Scientist: The target is a SnoaL-like domain-containing protein from Cyanophyceae: MKLQNQSVYKYSIESKISLHSIVLNYYQLIDEQKINEVLNLFSETASYARCEEVFSGIKALENFYKNERKITGHHEIKNLWIIGRTAIVEGIFRGKGADGKPKKVSFADFFTFNDEGKVQNRRTYLMLGGSYVKA
The starting binder is a nanobody: QVQLQESGGGLVQPGGSLRLSCAASGSISKYNIMGWYRQVPGKERELVATIDTFDNADFADSARGRFTISRGNAKNTVYLQMNNLKPEDTAVYYCWSLNVLGGQPETWGQGTQVTVSS

A model of the two together, with the target as the first chain:
């Protein structure tokens, strides 16, 4: 079976399968530290928002992934939903933080894709800040 | 290697129901999407329904609202419940599995005939 659109009125399910594959591949690639392959998933004009930062354009993304991202580990994906050209992910990261110490953090990611199947926007939410609500 | 075996096909009257089963054996990746295609002689196989590793289902327009897809308790069995069957649902139904991260990208079953006729 071909996953690519073959004719007019090709089914939306096949488009969802393609996006499903791209999202899971992102986490496999980033866990394996294959940064250039990770960057190839993004459009030239893509943006990534995380915490209090926004990285706009492929040059900013390249700098983030190659020089600023200091975590290593494994993303355990718990759920993935595809709605149109948006993928929503829930997962748990287990590994080492930027300080080299063990870290476990639950996360959500929102990916939006352009017409070419490249990531146009990524947004990450981390389940942190327990002391914000409780002392 | 993944192997897929379908069952549950047969002859049914219009408006009736059938439940197709697909048992998978061998090494199944946790990233496998499973589903059903169908083929009418002289036409290309067309996607009917899929279920992903997180149990999210999707359906072709021709099946939406009439068919449901689910996994069994062992997670290596997939079911297609077909309700309110119509003559145009007559086809050979194939179980299908896709490893979305590569390795063994696609696997097909042998097919099971569904005939909807008065």
């Amino acid at each position: 079976m071909k996953l690519q659109n073959q004719s007019v009125y090709k089914y939306s399910i096949e488009s969802k399968i393609s996006l499903h594959s791209i999202v899971l591949n992102y986490y496999q690639l980033i866990d394996e530290q294959k940064i250039n392959e990770v960057l190839n998933l993004f459009s030239e004009t893509a943006s990534y928002a995380r915490c209090e930062e926004v990285f706009s354009g492929i040059k900013a993304l390249e700098n983030f992934y190659k020089n600023e991202r200091k975590i290593t580990g494994h993303h355990e994906i718990k759920n993935l939903w595809i709605i149109g050209r948006t993928a929503i992910v829930e997962g748990i990261f287990r590994g080492k933080g930027a300080d080299g110490k063990p870290k476990k953090v639950s996360f959500a990611d929102f990916f939006t894709f352009n017409d070419e199947g490249k990531v146009q926007n990524r947004r990450t939410y981390l389940m942190l800040g327990g002391s914000y609500v409780k002392a | 290697q993944v192997q897929l075996q379908e069952s549950g096909g047969g002859l049914v009257q219009p408006g009736g129901s059938l439940r197709l089963s697909c048992a998978a054996s061998g090494s199944i990746s946790k990233y496998n999407i499973m589903g059903w295609y169908r083929q009418v002689p002289g036409k290309e196989r067309e996607l009917v329904a899929t279920i992903d590793t997180f149990d999210n289902a999707d359906f072709a327009d021709s099946a939406r609202g009439r068919f449901t897809i689910s996994r069994g308790n062992a997670k290596n069995t997939v079911y297609l419940q077909m309700n309110n069957l119509k003559p145009e649902d007559t086809a050979v139904y194939y179980c299908w599995s896709l490893n979305v991260l590569g390795g063994q990208p696609e696997t097909w079953g042998q097919g099971t005939q569904v005939t909807v006729s008065s």
Where do they meet?

Colleague: Mainly along a target helix, from Ile13 to Leu29, and a strand, from His74 to Trp81. Numbering is sequential along each chain, not by an antibody scheme. Every structure and binding outcome here is computed, with nothing measured.

Scientist: The first trial combines p.Ile33Val, p.Thr50Ile, p.Asp58Ile and p.Glu106Asp. What do those binder residues touch?

Colleague: Ile33 meets target Ile17 and His20, Thr50 and Asp58 meet target Ile13, and Asp58 salt-bridges target Lys16. Glu106 has no steady partner. The result is a large predicted loss, with no reliable pose. Removing the salt bridge may contribute, but no edit is isolated.

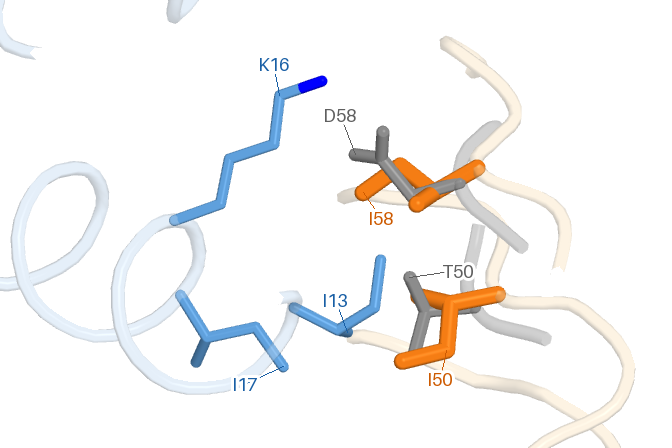
Binder p.Asp58Ile and p.Thr50Ile near target Ile13, Lys16 and Ile17, with old side chains gray, new ones orange and target residues blue. Throughout, dashed lines are the polar contacts of just the one model drawn; only those that persist from model to model count as bonds in the text.

Scientist: What about p.Thr53Ile in CDR2?

Colleague: Thr53 grazes target His20. Replacing it gives a predicted loss. Ile53 brushes target Leu24, while binder Tyr31 loses Leu24 and binder Leu101 loses target Asn25. The larger side chain may disturb nearby packing.

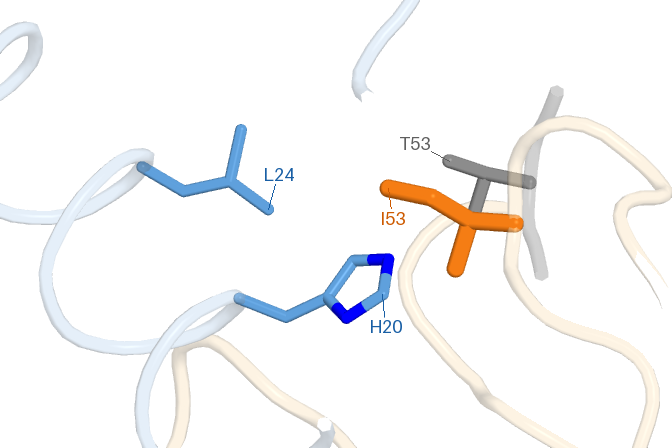
Binder p.Thr53Ile with target His20 and Leu24.

Scientist: And next door, p.Phe54Leu?

Colleague: Phe54 lies across the target strand from Ile77 to Leu80. The predicted loss is large, and the binder cannot be placed confidently. Leucine probably cannot cover the strand as a flat ring does.

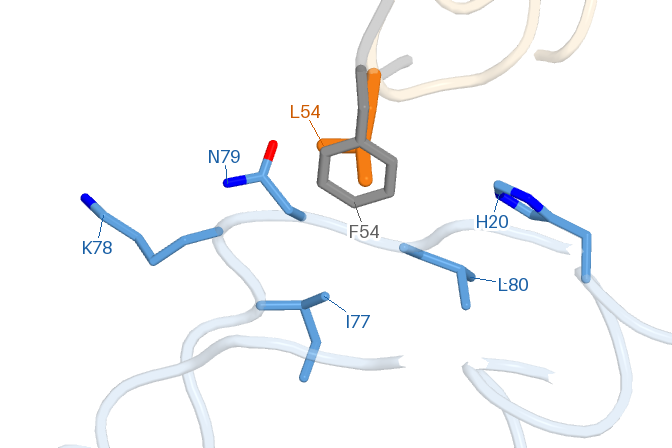
Binder p.Phe54Leu with target His20 and Ile77 to Leu80.

Scientist: How does p.Ile33Tyr fare in CDR1?

Colleague: Ile33 rests against target Ile17 and His20. This is a predicted gain and becomes the reference, the design that edits build on. Tyr33 keeps both partners, perhaps covering them more fully. Binder Phe59 gains a backbone hydrogen bond to target Tyr9, while binder Asp52 leaves target His20.

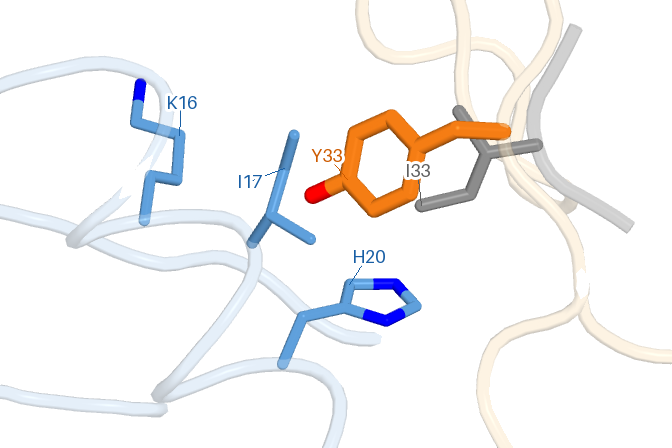
Binder p.Ile33Tyr with target Lys16, Ile17 and His20.

Scientist: Then p.Phe59Trp, at the CDR2 residue bonding to target Tyr9?

Colleague: Predicted binding is about level. That bond disappears, possibly offset by binder Trp96 meeting target Ile17 and binder Gln104 hydrogen-bonding to target Ser21. Phe59 stays.

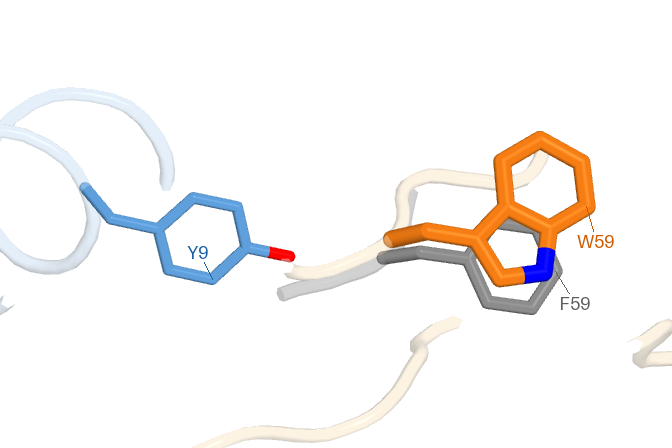
Binder p.Phe59Trp with target Tyr9.

Scientist: And p.Phe59Leu at the same spot?

Colleague: The prediction hardly moves, so the reference stands. Leu59 retains the bond to target Tyr9, plausibly because a backbone bond needs no ring.

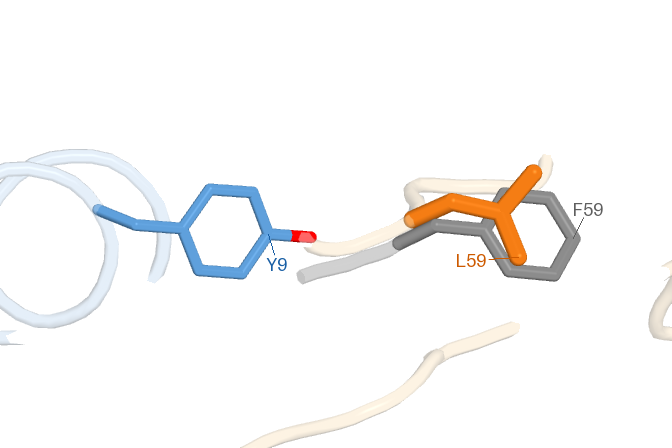
Binder p.Phe59Leu with target Tyr9.

Scientist: What happens with p.Asn32Ser, p.Tyr33Ile, p.Asn99Ala and p.Gly102Arg together?

Colleague: Of these CDR1 and CDR3 residues, only Tyr33 has steady contacts, with target Ile17 and His20. A predicted gain carries all four edits into the reference. Ile33 keeps those partners, while Ser32 and Ala99 have none. Arg102 salt-bridges target Glu32, though near positively charged target Lys34. The backbones of binder Arg102 and Val100 bond to target Asn25, and binder Asp52 regains target His20. Better CDR3 anchoring may explain it, but credit cannot be divided.

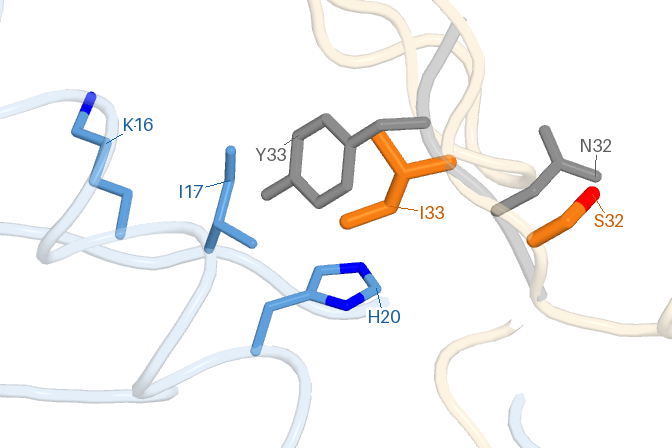
Binder p.Tyr33Ile and p.Asn32Ser with target Lys16, Ile17 and His20.

Scientist: What does p.Leu101Val do in CDR3?

Colleague: Leu101 nestles against target Leu24, Asn25 and Gln28. Shortening it brings a predicted loss. Valine only skims Gln28, and both backbone bonds to Asn25 vanish, suggesting that leucine's fit holds the loop in place.

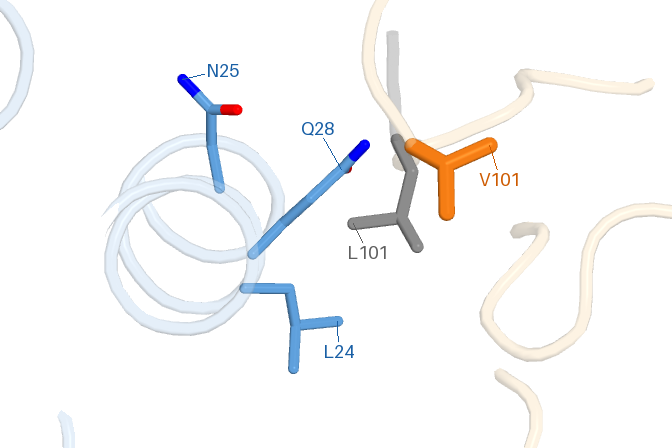
Binder p.Leu101Val with target Leu24, Asn25 and Gln28.

Scientist: How about p.Phe54Tyr, at the ring covering the target strand?

Colleague: A large predicted loss. Tyr54 keeps the packing and hydrogen-bonds to the backbone of target Ile77, and binder Val100 gains a bond to target Ser21. However, binder Tyr31 loses the packing and hydrogen bond it has with Ile77 in the reference. The added hydroxyl may displace it.

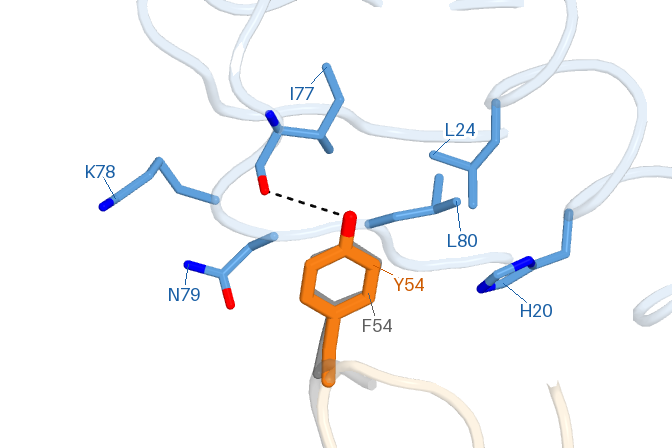
Binder p.Phe54Tyr with target His20, Leu24 and Ile77 to Leu80.

Scientist: And p.Arg102Phe, where arginine engages target Asn25 and Glu32?

Colleague: Little predicted change, so arginine stays. Phe102 keeps the backbone bond and leans on target Asn25, Gln28 and Leu29. That packing, with less repulsion from target Lys34, may balance the missing salt bridge.

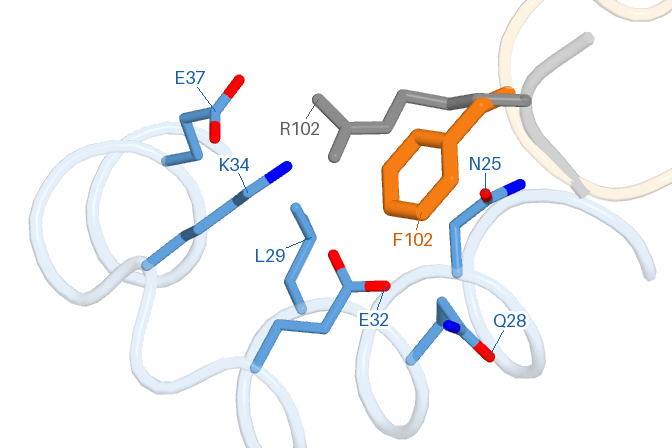
Binder p.Arg102Phe with target Asn25, Gln28, Leu29, Glu32 and Lys34.

Scientist: What of a trial joining p.Tyr31Leu, p.Asp58Tyr, p.Leu101Tyr and p.Gln104Phe?

Colleague: Tyr31 touches target Leu24 and Ile77, Asp58 target Ile13 and Lys16, and Leu101 the target helix around Asn25. Gln104 has no lasting contact. A large predicted loss follows, without a dependable pose. Changing three interface residues at once is probably too disruptive.

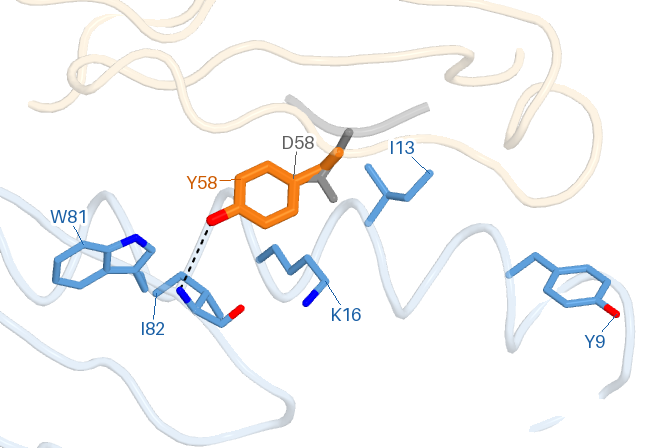
Binder p.Asp58Tyr with target Tyr9, Ile13, Lys16 and Trp81.

Scientist: Next, p.Trp96Ile at the base of CDR3?

Colleague: Trp96 only brushes target Ile17. The edit yields a predicted gain and enters the reference. Ile96 has no steady target contact, but binder Leu98 now meets Ile17, and the backbone of binder Val100 bonds to target Ser21. Removing bulk may let the loop settle against the helix.

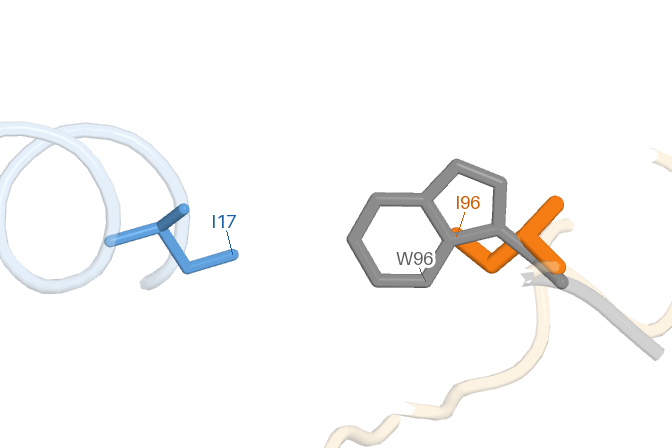
Binder p.Trp96Ile with target Ile17.

Scientist: Suppose p.Tyr31Phe, p.Ile33Phe, p.Phe54Met and p.Leu101Met come together?

Colleague: Tyr31 and Phe54 hold the target strand, Ile33 and Leu101 the helix. The outcome is a large predicted loss, with a shifted pose. Phe31 disengages, Phe33 meets target Lys16 and Ile17, Met54 moves to target Trp81, and Met101 scarcely reaches target Leu24. Hydrophobic character alone seems insufficient to preserve the fit.

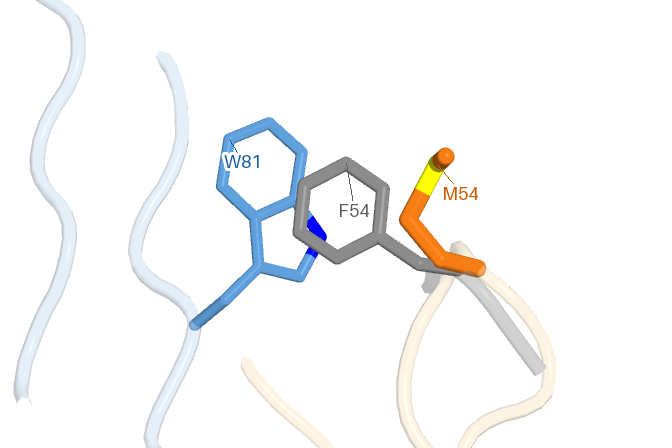
Binder p.Phe54Met with target Trp81, the old binder laid onto the new pose.

Scientist: And p.Ser32Gly, p.Ile96Trp, p.Arg102Ser and p.Gln104Arg?

Colleague: Only Arg102 has steady partners, target Asn25 and, in this reference, Glu37. The set produces a large predicted loss. Gly32 and Ser102 make no lasting contact, Trp96 grazes target Ile17, and Arg104 meets target Ser21. Binder Leu98 leaves Ile17, consistent with tryptophan unsettling the loop, though the other edits may contribute.

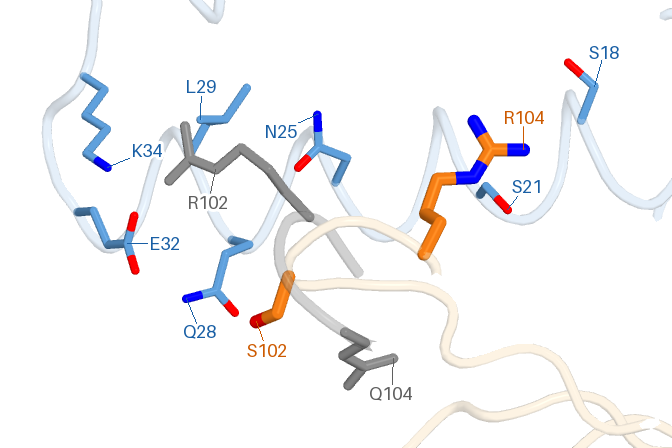
Binder p.Arg102Ser and p.Gln104Arg with target Ser21, Asn25, Glu32 and Lys34.

Scientist: What about p.Leu101Tyr alone, against target Leu24, Asn25 and Gln28?

Colleague: That gives a predicted loss. Tyr101 still reaches Leu24 and Gln28, but the neighbouring backbone bonds to Asn25 disappear, as with valine. Shape seems to matter here, since smaller and larger residues both disturb the loop.

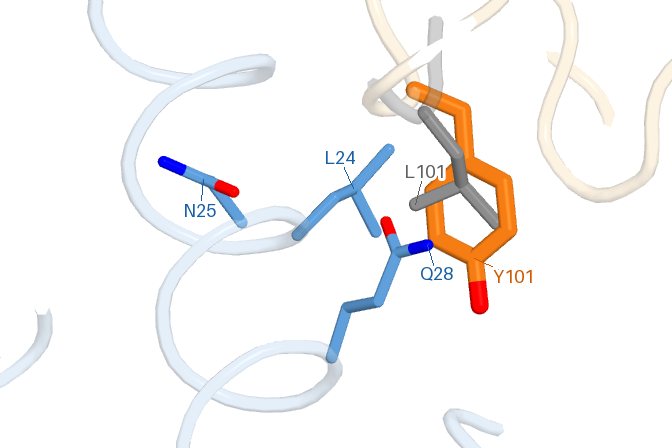
Binder p.Leu101Tyr with target Leu24, Asn25 and Gln28.

Scientist: How do p.Lys30Asn, p.Asp52Thr, p.Phe54Tyr and p.Val100Thr fare together?

Colleague: Lys30 skims target His74, Asp52 hydrogen-bonds to target His20, Phe54 covers the strand, and Val100 engages target Ser21, Leu24 and Asn25. The predicted loss is large. Asn30 has no steady partner, Thr52 merely grazes His20, Tyr54 misses target Leu80, and Thr100 keeps only the Ser21 bond. Tyr54 is a suspect, given its effect alone.

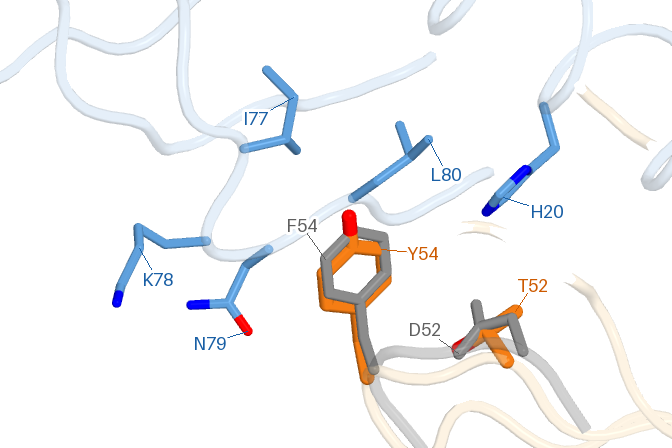
Binder p.Phe54Tyr and p.Asp52Thr with target His20 and Ile77 to Leu80.

Scientist: And p.Asn56Tyr in CDR2?

Colleague: Asn56 hydrogen-bonds to the backbone of target Leu80. A predicted loss results. Tyr56 instead bonds to and rests against target Trp81, while binder Asp52 loses its bond to target His20. The new contacts apparently do not repay the old ones.

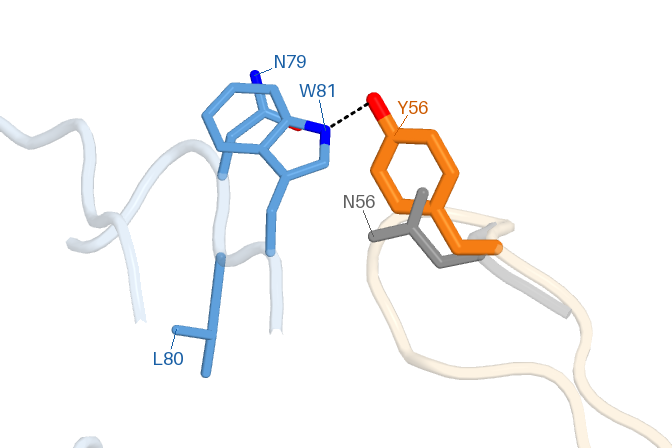
Binder p.Asn56Tyr with target Asn79, Leu80 and Trp81.

Scientist: What does p.Val100Ile do?

Colleague: Val100 lies against target Ser21 and Leu24, with backbone bonds to target Ser21 and Asn25. Predicted binding is essentially unchanged, and valine stays. Isoleucine makes the same contacts, so its extra carbon seems to add little.

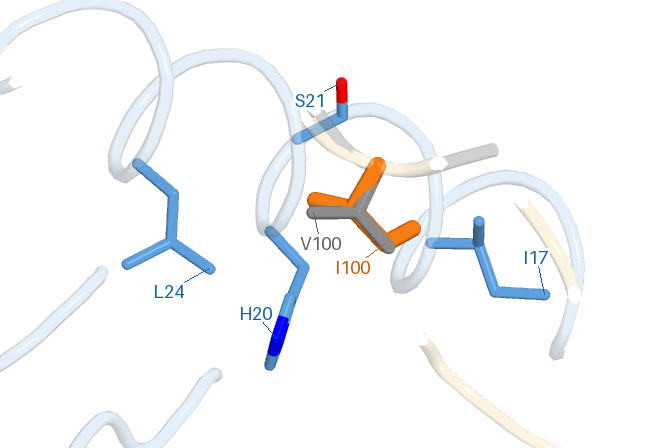
Binder p.Val100Ile with target Ile17, His20, Ser21 and Leu24.

Scientist: Which design is best overall?

Colleague: The one carrying p.Asn32Ser, p.Trp96Ile, p.Asn99Ala and p.Gly102Arg, a large predicted gain over the start with a confidently modelled interface: QVQLQESGGGLVQPGGSLRLSCAASGSISKYSIMGWYRQVPGKERELVATIDTFDNADFADSARGRFTISRGNAKNTVYLQMNNLKPEDTAVYYCISLAVLRGQPETWGQGTQVTVSS

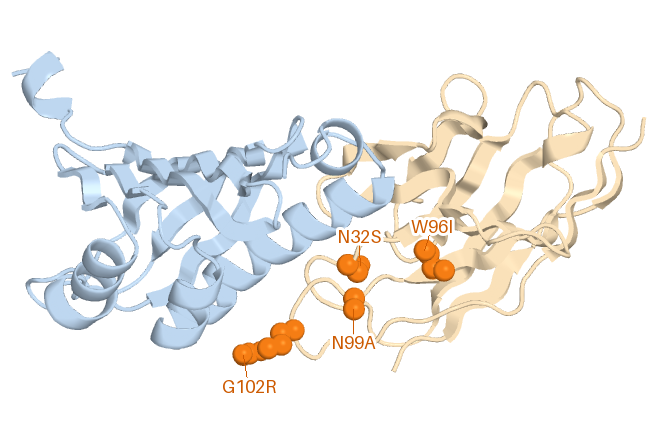
The final complex, with the target pale blue, the binder pale orange and side chains that differ from the start as orange spheres.

Scientist: So what does this target want from a binder?

Colleague: On the target strand, the predictions favor binder Phe54's plain aromatic ring, with Tyr31 and Asn56 hydrogen-bonding to the target backbone. Along the helix, they favor hydrophobic packing from binder Leu47, Leu98 and especially Leu101, with valine or isoleucine at 100. Position 33 accepts isoleucine, though tyrosine does better in the only isolated comparison. Binder Asp52 and Asp58 supply polar partners for target His20 and Lys16, while either arginine or phenylalanine at 102 supports the backbone bond to target Asn25.

The predictions disfavor leucine or tyrosine at binder position 54, valine or tyrosine at 101, isoleucine at 53, tyrosine at 56 and bulky tryptophan at 96. A new contact seems to be worth little if it costs the neighbouring residues theirs.